Mutating an antibody Fv against UPF0235 protein CJD35_18490

The target is the bacterial UPF0235 protein CJD35_18490: MARPKVSCPPRADILALVDGAGRLPVRVTPNASADAITLATADGILHVRTTATPEGGKANEAVLKLLAAALGQPVSALELLRGSTGRNKIVRVI

The starting Fv, with each chain numbered sequentially: VH: EVQLVESGGGLVQPGGSLKLSCAASGFTFSDHYMNWVRQAPGKGLEWVARILNKDADYDTYYADSVKDRFTISRDDSKNTAYLQMNNLKTEDTAVYYCARIGGDPGDPGFYWGQGTLVTVSS VL: QTVVTQEPSLTVSPGGTVTLTCGSSTGAGAGAPNANWVQQKPGQAPRGLIGSATNRFSGTPARFSGSLLGGKAALTLSGVQPEDEAEYYCLLVYRQRMVFGGGTKLTVL

Predicted structure:
């Protein structure tokens, strides 16, 4: 069995969490040992781990880049709506 | 220890109103989304409503069967979620549970209260 | 509108092995990595067993295991005990709504 790539759900499973207004709830762990995206359990939150530090908006930038890659979209198609300073964030996905 | 305690159930006539409460303890309430789930006698579980936390502007979601009749809310200073139920119908008769669903790999758990019975009958 | 489908009932002998399945009408079954399993014993409140398709919650016996199987989420009980007689619900979150299956009544005979 081939070793799985970095933990990243299929694009369709990420999109299934996006609400009718294009919003995606995300919980972020900065300073992680590796980048990863995982689905939350039943509460519909996408968990994002990043090696980036929280300072200077670096974690926010890294989160948007990881999500854009997972969705096959440019970073400019995503917007951080809420949670710029907290671990719980809302991202608009077009 | 995570605890969720529902209250406010009772007997009400069709067209009436009730407000349920869910008192939470044992976790940081303001970090979590909250849900109401109901179970009619002899039937399965049915999701009713969800309220997000402050970071998500307390956005709300409802099952189609209760939309425009029920309102979920929360008061983070009291660690309490609420369900205002208006224009009740006999098909709303159920045990109502509040539930906190884990959303963080480091915070495992899917916690339920004991439920509170709502009976809608003439 | 998403529908989550489960077997209505299954029977297993004590010590046996049984697998419950959970499918979605959206075709997201293979990707249903956010599937959760809930146990409800007669006369009791529901109890979470497994989240994220495979992750046992604290207090869930090791005989319960979750997996993804042929486009569906699956719950396997190995070495079933009489106290496992219960109703088992699968649920998904889809567009921030929780969607429960109809439940599987497990009888241990």
């Amino acid at each position: 069995m081939a070793r799985p790539k970095v933990s990243c759900p299929p694009r369709a499973d990420i999109l299934a969490l996006v609400d009718g207004a294009g919003r995606l709830p995300v919980r972020v762990t900065p300073n992680a040992s590796a980048d990863a995206i995982t689905l939350a359990t039943a509460d519909g939150i996408l968990h994002v781990r990043t090696t980036a530090t929280p300072e200077g908006g670096k974690a926010n930038e890294a989160v948007l880049k990881l999500l854009a890659a997972a969705l096959g979209q440019p970073v400019s198609a995503l917007e951080l709506l809420r949670g710029s300073t907290g671990r719980n964030k809302i991202v608009r996905v077009i | 220890e995570v605890q969720l305690v529902e209250s406010g159930g009772g007997l009400v006539q069709p067209g009436g109103s009730l407000k349920l409460s869910c008192a939470a303890s044992g976790f940081t309430f303001s970090d979590h989304y909250m849900n109401w789930v109901r179970q009619a006698p002899g039937k399965g579980l049915e999701w009713v409503a969800r309220i997000l936390n402050k970071d998500a502007d307390y956005d709300t979601y409802y099952a189609d069967s209760v939309k425009d009749r029920f309102t979920i809310s929360r008061d983070d200073s009291k660690n309490t979620a609420y369900l205002q139920m208006n224009n009740l119908k006999t098909e709303d008769t159920a045990v109502y549970y509040c539930a906190r669903i884990g959303g963080d790999p480091g915070d495992p758990g899917f916690y339920w209260g004991q439920g509170t019975l709502v009976t809608v009958s003439s | 509108q998403t529908v989550v489908t489960q077997e209505p009932s299954l029977t297993v002998s004590p010590g046996g092995t049984v697998t419950l399945t959970c499918g979605s009408s959206t075709g997201a079954g293979a990707g249903a990595p956010n599937a959760n399993w809930v146990q409800q014993k007669p006369g009791q409140a529901p109890r979470g067993l497994i989240g994220s398709a495979t992750n046992r919650f604290s207090g869930t016996p090791a005989r319960f295991s979750g997996s993804l199987l042929g486009g569906k989420a699956a719950l396997t009980l190995s070495g079933v005990q009489p106290e496992d007689e219960a109703e088992y619900y699968c649920l998904l979150v889809y567009r921030q709504r929780m969607v429960f299956g109809g439940g599987t009544k497990l009888t241990v005979l």

Every structure and binding outcome here comes from prediction; none has been measured.

Problem. The first trial is VL Met98→Trp, in CDR-L3, where the methionine has no lasting contact with the target. What does a larger, aromatic side chain do?

Solution. It is predicted to improve binding greatly, and is carried forward. Trp98 lies against target Asp43 and hydrogen-bonds to it. VH Arg50 gains a salt bridge to that aspartate, while VH Asp31 loses one to target Arg87. The indole probably supplies both reach and a hydrogen-bond donor that methionine lacks.

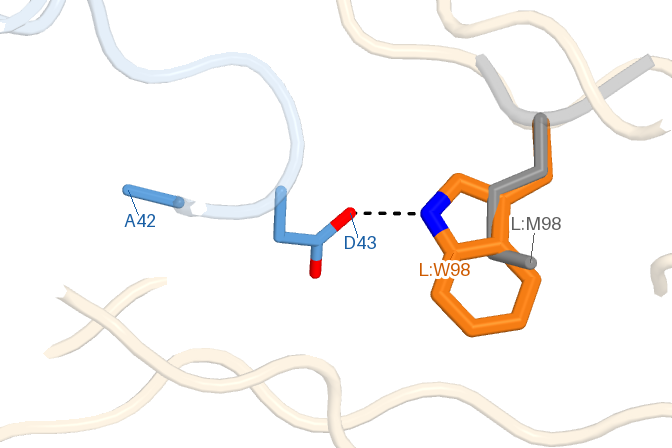
VL Met98→Trp beside target Ala42 and Asp43, with the old side chain gray, the new one orange and target residues blue. Dashes in these pictures mark polar contacts in a single prediction; the discussion ignores those that don't recur across predictions.

Problem. VH Asp55, in CDR-H2, rests against target Asn88 and hydrogen-bonds to it. How does VH Asp55→Leu fare?

Solution. Predicted binding is about the same, so Asp55 stays. Leucine touches target Arg82, Asn88 and Lys89, which may offset the lost hydrogen bond and the loss of VH Arg50's packing against target Asp43.

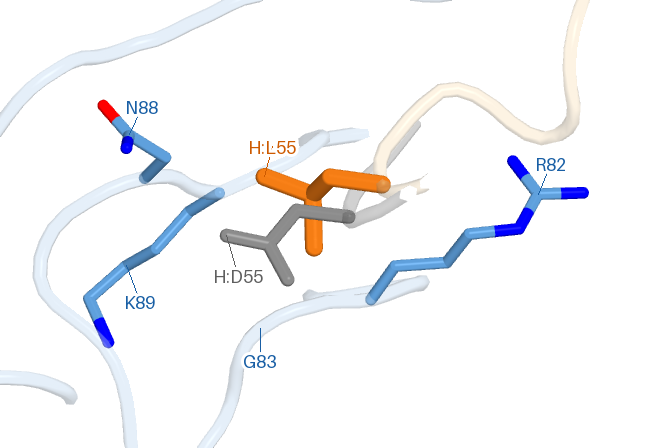
VH Asp55→Leu with target Arg82, Gly83, Asn88 and Lys89.

Problem. VL Arg95, in CDR-L3, shares a backbone-to-backbone hydrogen bond with target Ala16. What follows from VL Arg95→Tyr?

Solution. The variant is inferior by the score and is dropped. Tyrosine keeps the bond and adds packing against Ala16, so the contacts do not explain the decline.

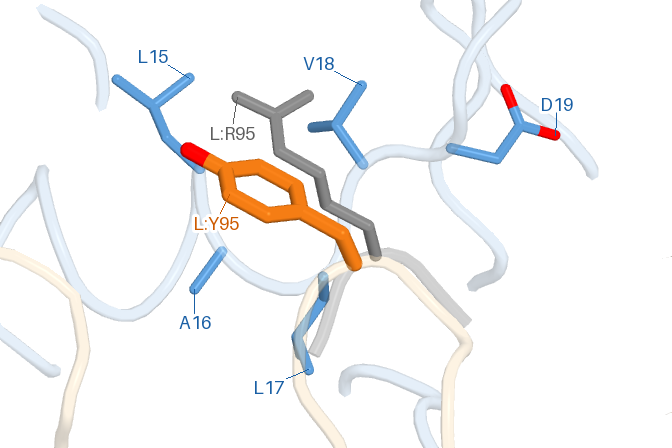
VL Arg95→Tyr with target Leu15 through Asp19.

Problem. VH Tyr33, in CDR-H1, leans on target Ile45. What happens when VH Tyr33→Phe removes its hydroxyl?

Solution. The mutation is predicted to stabilize the complex and joins the best design so far. The ring still meets Ile45 and now also touches target Asp43. A plain ring may be easier to bury here than one bearing a hydroxyl with no partner on the target.

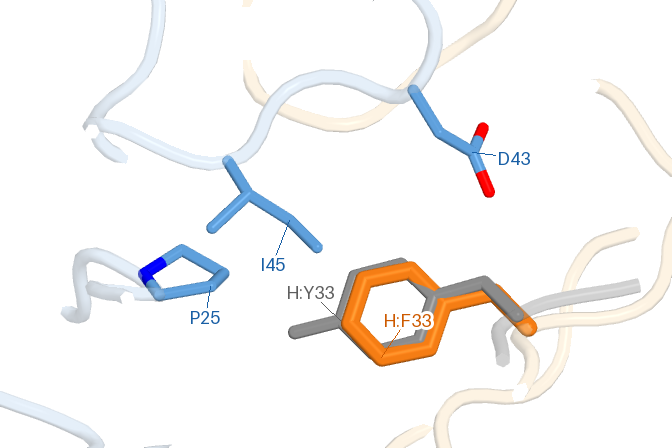
VH Tyr33→Phe with target Pro25, Asp43 and Ile45.

Problem. VL Ala32, in CDR-L1, has no consistent target contact. In CDR-L3, Arg95 bonds to the backbone of target Ala16, while Gln96 hydrogen-bonds to the backbone of target Leu17 and Gly44 and touches Asp19 and Pro25. What comes of VL Ala32→Asp/Arg95→Thr/Gln96→Met?

Solution. The set is predicted to impair binding severely and is discarded. The complex cannot be modelled reliably, so there are no new contacts to read. Losing the glutamine's amide is a plausible cause, but the trial does not separate the mutations.

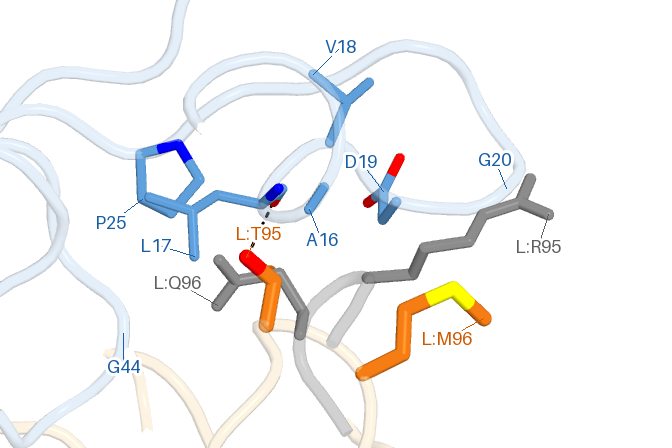
VL Arg95→Thr/Gln96→Met with target Ala16 through Gly20, Pro25 and Gly44.

Problem. VH Asp57, in CDR-H2, lies against target Arg82 in a salt bridge. What is the effect of VH Asp57→Ser?

Solution. The two designs are about level by the score, and Asp57 stays. Serine touches Arg82 and hydrogen-bonds to it, suggesting that a neutral polar partner is enough.

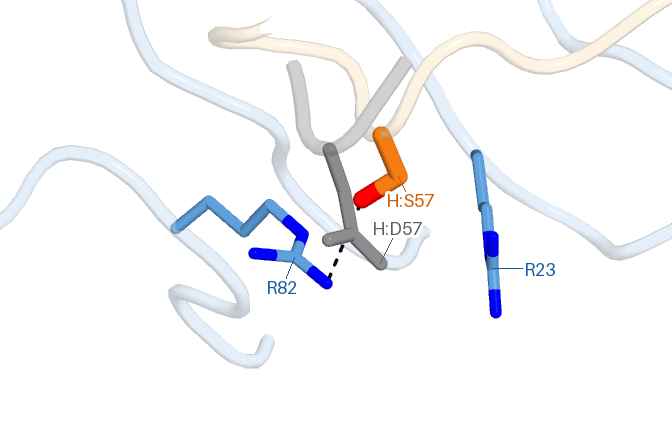
VH Asp57→Ser with target Arg23 and Arg82.

Problem. VH Gly102, in CDR-H3, only grazes target Ala42. What does the added methyl of VH Gly102→Ala do?

Solution. It leaves predicted binding essentially unchanged and is not kept. Alanine just brushes target Thr41, probably burying too little surface to matter.

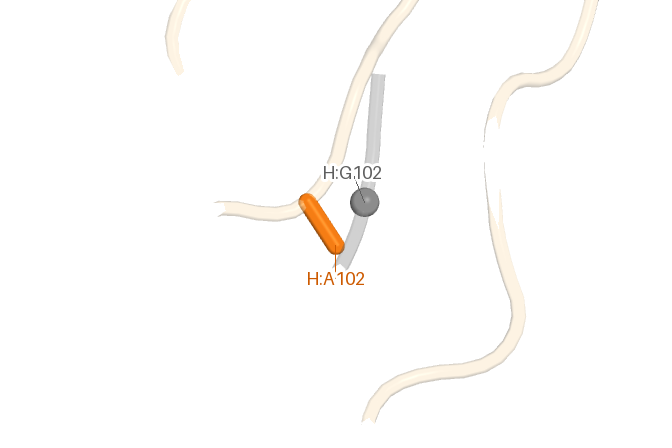
VH Gly102→Ala, with no target residue near enough to draw.

Problem. VL Asn34, in CDR-L1, is in faint contact with target Leu17, Leu39 and Thr41. How does VL Asn34→Met compare?

Solution. The modelled complex is about as stable as before, so Asn34 stays. Methionine settles against target Leu17, Leu39 and Ala42, but nonpolar contact alone seems to bring no net gain here.

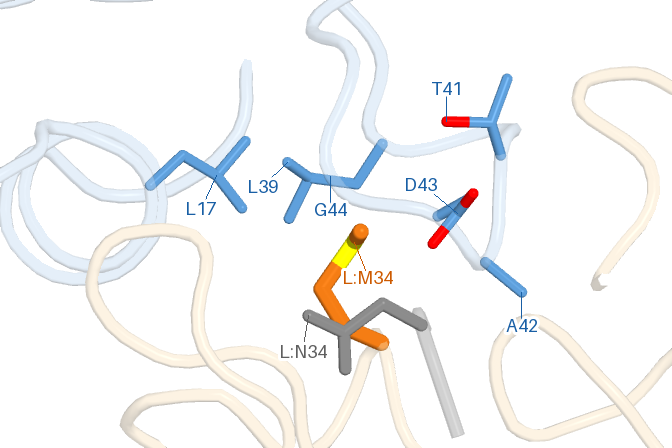
VL Asn34→Met with target Leu17, Leu39 and Thr41 through Gly44.

Problem. VH Gly102 skims target Ala42, VL Tyr94 in CDR-L3 rests on target Ala16, and VL Trp98 hydrogen-bonds to target Asp43. What results from VH Gly102→Ser/VL Tyr94→Leu/VL Trp98→Leu?

Solution. Together they are predicted to destabilize the complex, and are set aside. Ser102 lightly touches target Thr41, Ala42 and Asp43, Leu94 hardly reaches Ala16, and Leu98 has no stable contact. VL Asn36 and Ser52 gain hydrogen bonds to the backbone of Ala42, but losing the aromatic contacts probably costs more.

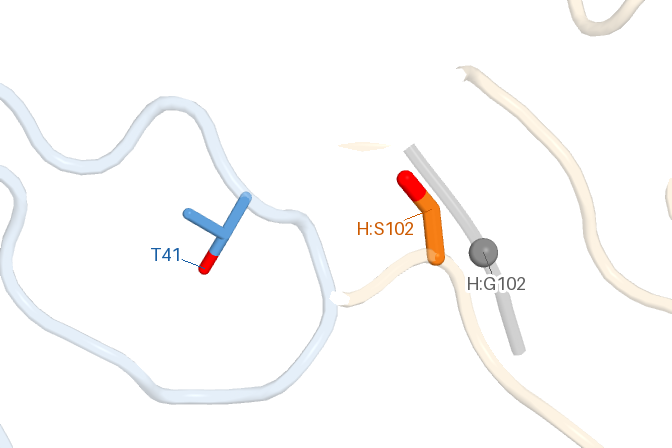
VH Gly102→Ser with target Thr41.

Problem. VL Asn36, in CDR-L1, has no persistent target contact, and VL Ser52, in CDR-L2, just reaches target Ala40 and Thr41. What does VL Asn36→Phe/Ser52→Phe do?

Solution. The pair is far inferior by the score and is dropped. No trustworthy model of the complex emerges. One or both rings may crowd the target loop around Thr41, though there are no contacts to confirm this.

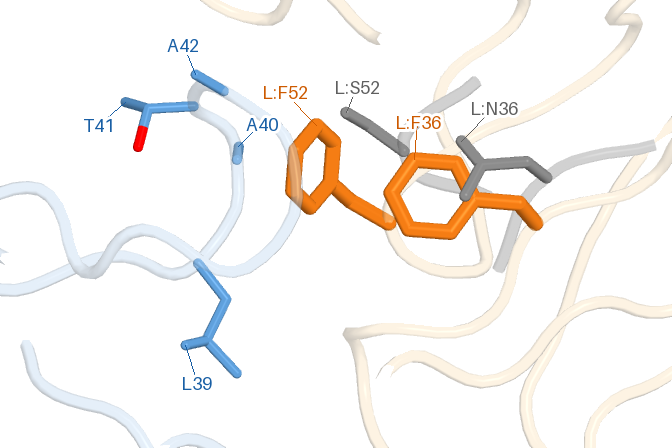
VL Asn36→Phe/Ser52→Phe with target Leu39 through Ala42.

Problem. VH Ile101, in CDR-H3, sits against target Asp43. What happens when VH Ile101→Arg puts a positive charge there?

Solution. It is predicted to impair binding, so Ile101 stays. Arginine touches target Ala42 and Asp43 without forming a salt bridge, and VH Pro105 gains contact with target His47. A partly buried, unpaired charge may be the cost, especially as VH Arg50 already pairs with Asp43.

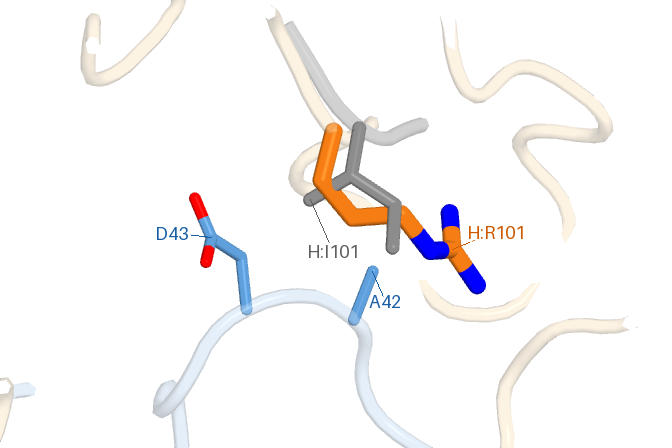
VH Ile101→Arg with target Ala42 and Asp43.

Problem. VH Asp57 forms its salt bridge with target Arg82, VH Gly102 grazes target Ala42, and VL Asn36 lacks a regular target partner. How does VH Asp57→Gln/VH Gly102→Ser/VL Asn36→Asp fare?

Solution. The variant is superior by the score, and all three mutations are carried forward. Gln57 touches and hydrogen-bonds to Arg82, and Ser102 brushes target Thr41 and Asp43. Asp36 lies against target Thr41 and Ala42, hydrogen-bonding to the latter's backbone.

Elsewhere, the backbones of VH Asp31 and Gly103 gain bonds to target Arg27 and Asp43 respectively, and VH Ile101 meets Thr41. Target Asp43 loses its contact with VH Phe33 and its salt bridge with VH Arg50, and VL Pro33 leaves target Leu39. The gain may reflect a resettled grip on this target loop, but no single mutation can be credited.

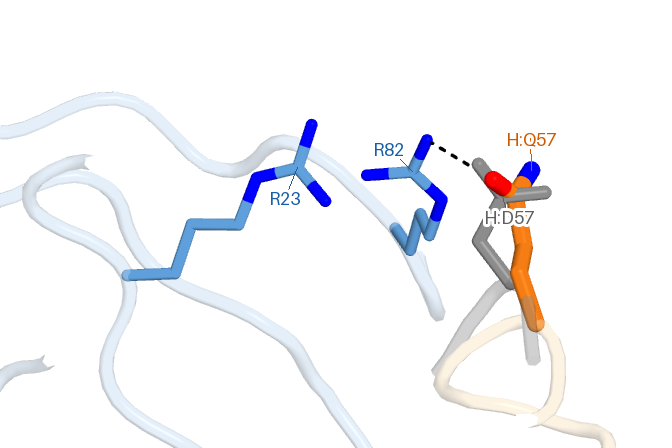
VH Asp57→Gln with target Arg23 and Arg82.

Problem. VH Gln57 now touches target Arg82 and hydrogen-bonds to it. What does restoring the charge with VH Gln57→Asp do?

Solution. Predicted binding hardly moves, and Gln57 stays. The salt bridge returns, while VL Ser52 loses a hydrogen bond to the backbone of target Leu39. Aspartate, serine and glutamine all seem to suit Arg82, so the preceding gain probably owes little to this position.

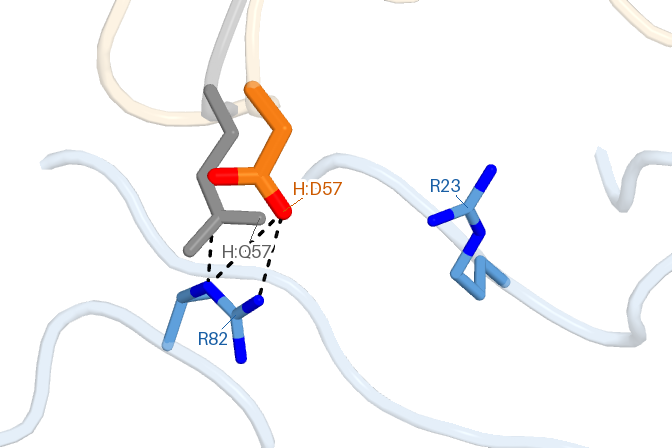
VH Gln57→Asp with target Arg23 and Arg82.

Problem. VH Asp31, in CDR-H1, hydrogen-bonds through its backbone to target Arg27. What follows from VH Asp31→Tyr?

Solution. It is a near tie by the score, and Asp31 is retained. Tyrosine only skims target Arg27 and Arg87, while VL Val93 and Trp98 gain contact with target Gly44 and Ala42 respectively. The lost bond appears dispensable, or is offset by these gains.

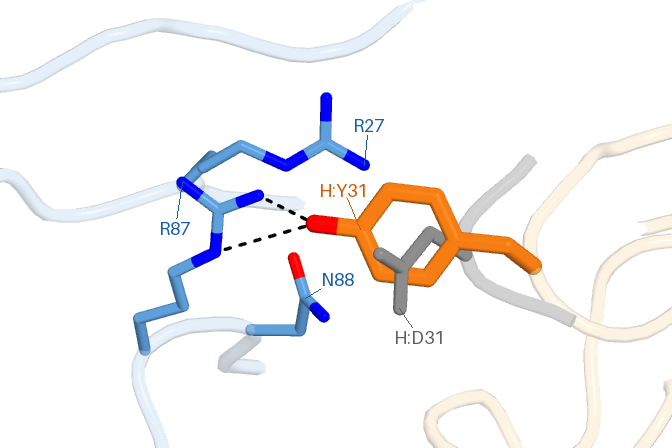
VH Asp31→Tyr with target Arg27, Arg87 and Asn88.

Problem. VH Ala56, in CDR-H2, rests on target Ile90, and VL Asn34 lightly touches target Leu39. What comes of VH Ala56→Gly/VL Asn34→Gln?

Solution. Predicted stability is about the same, and the pair is not adopted. Gln34 packs against Leu39, while Gly56 nearly loses Ile90. VH Phe33 and VL Trp98 gain contact with target Asp43 and Ala42 respectively, but VH Asp31 and VL Ser52 lose their bonds to target Arg27 and Leu39. Gains and losses may cancel, or each may be small.

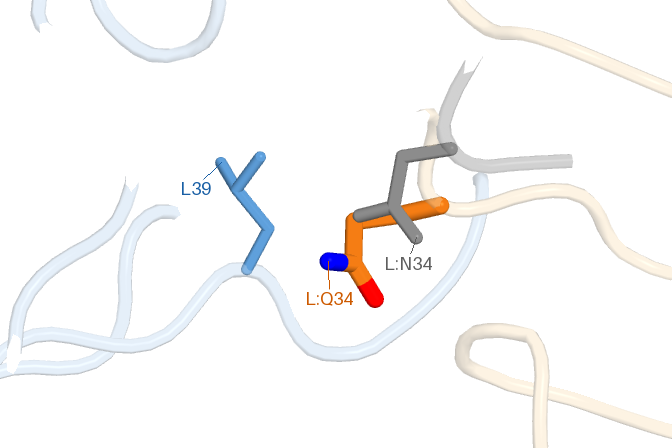
VL Asn34→Gln with target Leu39.

Problem. VH Asp104, in CDR-H3, forms salt bridges with target Arg27 and Arg87. VL Asp36 touches target Thr41 and Ala42, and both it and VL Trp98 hydrogen-bond to the backbone of Ala42. What is the effect of VH Asp104→Leu/VL Asp36→Leu/VL Trp98→Ile?

Solution. The set is predicted to destabilize the complex greatly and is discarded. Leu104 merely rests on Arg27 and Leu36 on Ala42, while Ile98 has no lasting contact. VH Asp31, Asp55 and Gln57 also lose hydrogen bonds to the target. New packing by VH Arg50 and VL Gln96 apparently cannot replace so much polar pairing, though each mutation's share is unknown.

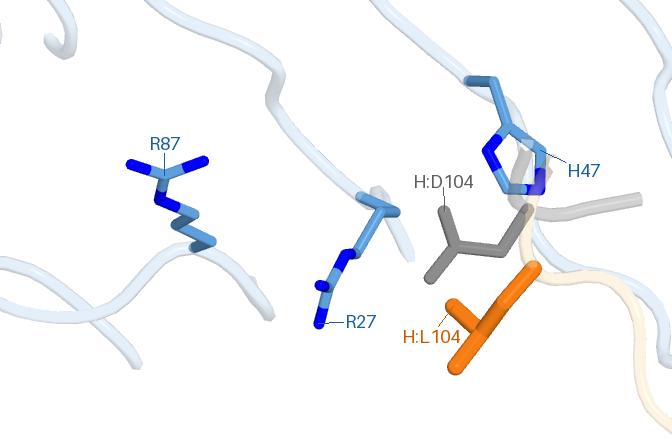
VH Asp104→Leu with target Arg27, His47 and Arg87.

Problem. VL Asn34 just reaches target Leu39, while VL Asp36 touches target Thr41 and Ala42 and bonds to the latter's backbone. How does VL Asn34→Gln/Asp36→Asn compare with the best design so far?

Solution. The pair is predicted to improve binding and is kept. Asn36 has no consistent contact, but Gln34 nestles against target Leu17, Leu39 and Ala42 and hydrogen-bonds to the backbone of Leu39, Asp43, Gly44 and Ile45. VH Arg50 regains its salt bridge to Asp43, VH Gly103 bonds backbone to backbone with target Thr41, and VL Pro33 meets target Asp13. VH Asp31 loses its bond to target Arg27, and VH Ile101 leaves Thr41 and Ala42.

Glutamine probably combines methionine's reach with an amide that can bond to the loop. Yet it made no such bonds alongside VL Asp36 and VH Gly56, so its value seems to depend on the rest of the design.

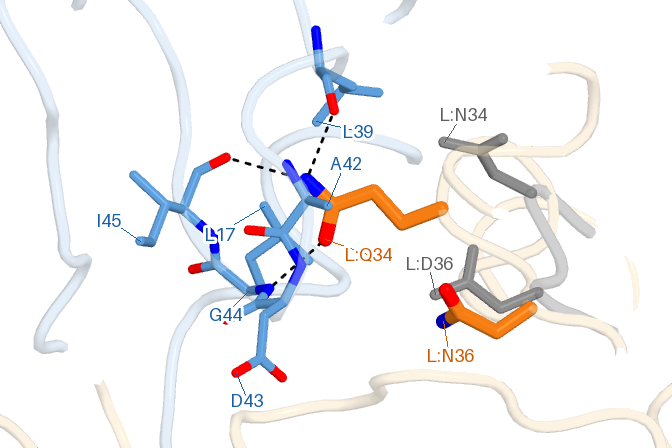
VL Asn34→Gln/Asp36→Asn, with the old binder laid onto the new pose, beside target Leu17, Leu39 and Ala42 through Ile45.

This design is the best overall, far superior to the start by the score, and its interface is predicted with confidence. It carries VH Tyr33→Phe/Asp57→Gln/Gly102→Ser and VL Asn34→Gln/Met98→Trp: VH: EVQLVESGGGLVQPGGSLKLSCAASGFTFSDHFMNWVRQAPGKGLEWVARILNKDAQYDTYYADSVKDRFTISRDDSKNTAYLQMNNLKTEDTAVYYCARISGDPGDPGFYWGQGTLVTVSS VL: QTVVTQEPSLTVSPGGTVTLTCGSSTGAGAGAPQANWVQQKPGQAPRGLIGSATNRFSGTPARFSGSLLGGKAALTLSGVQPEDEAEYYCLLVYRQRWVFGGGTKLTVL

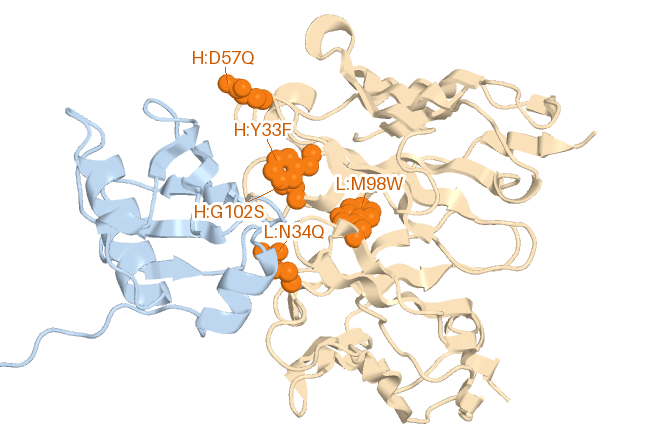
The whole final complex, with the target pale blue, the binder pale orange and side chains that differ from the start as orange spheres.

The predictions favor a binder that surrounds the target loop from Leu39 to Ile45 with side chains that both pack and hydrogen-bond. Tryptophan at VL 98, bonding to target Asp43, has the clearest support. Phenylalanine at VH 33 is favored over tyrosine against target Ile45, and isoleucine at VH 101 over arginine, with VH Arg50 supplying the salt bridge to Asp43. Glutamines at VL 34 and 96 bond to the target's backbone, the former with asparagine at VL 36, although their support comes from combined mutations.

Around that loop, the favored design keeps VL Tyr94 and Arg95 at target Ala16, and offers acidic VH Asp104 and Asp59 to target Arg27 and Arg23. VH 57 accepts several polar side chains, and VH 31, 55 and 102 tolerate the single substitutions tried. The predictions argue against tyrosine at VL 95, paired bulky rings at VL 36 and 52, and combinations that trade the bonding groups of VL Gln96, VL Trp98 or VH Asp104 for purely nonpolar side chains.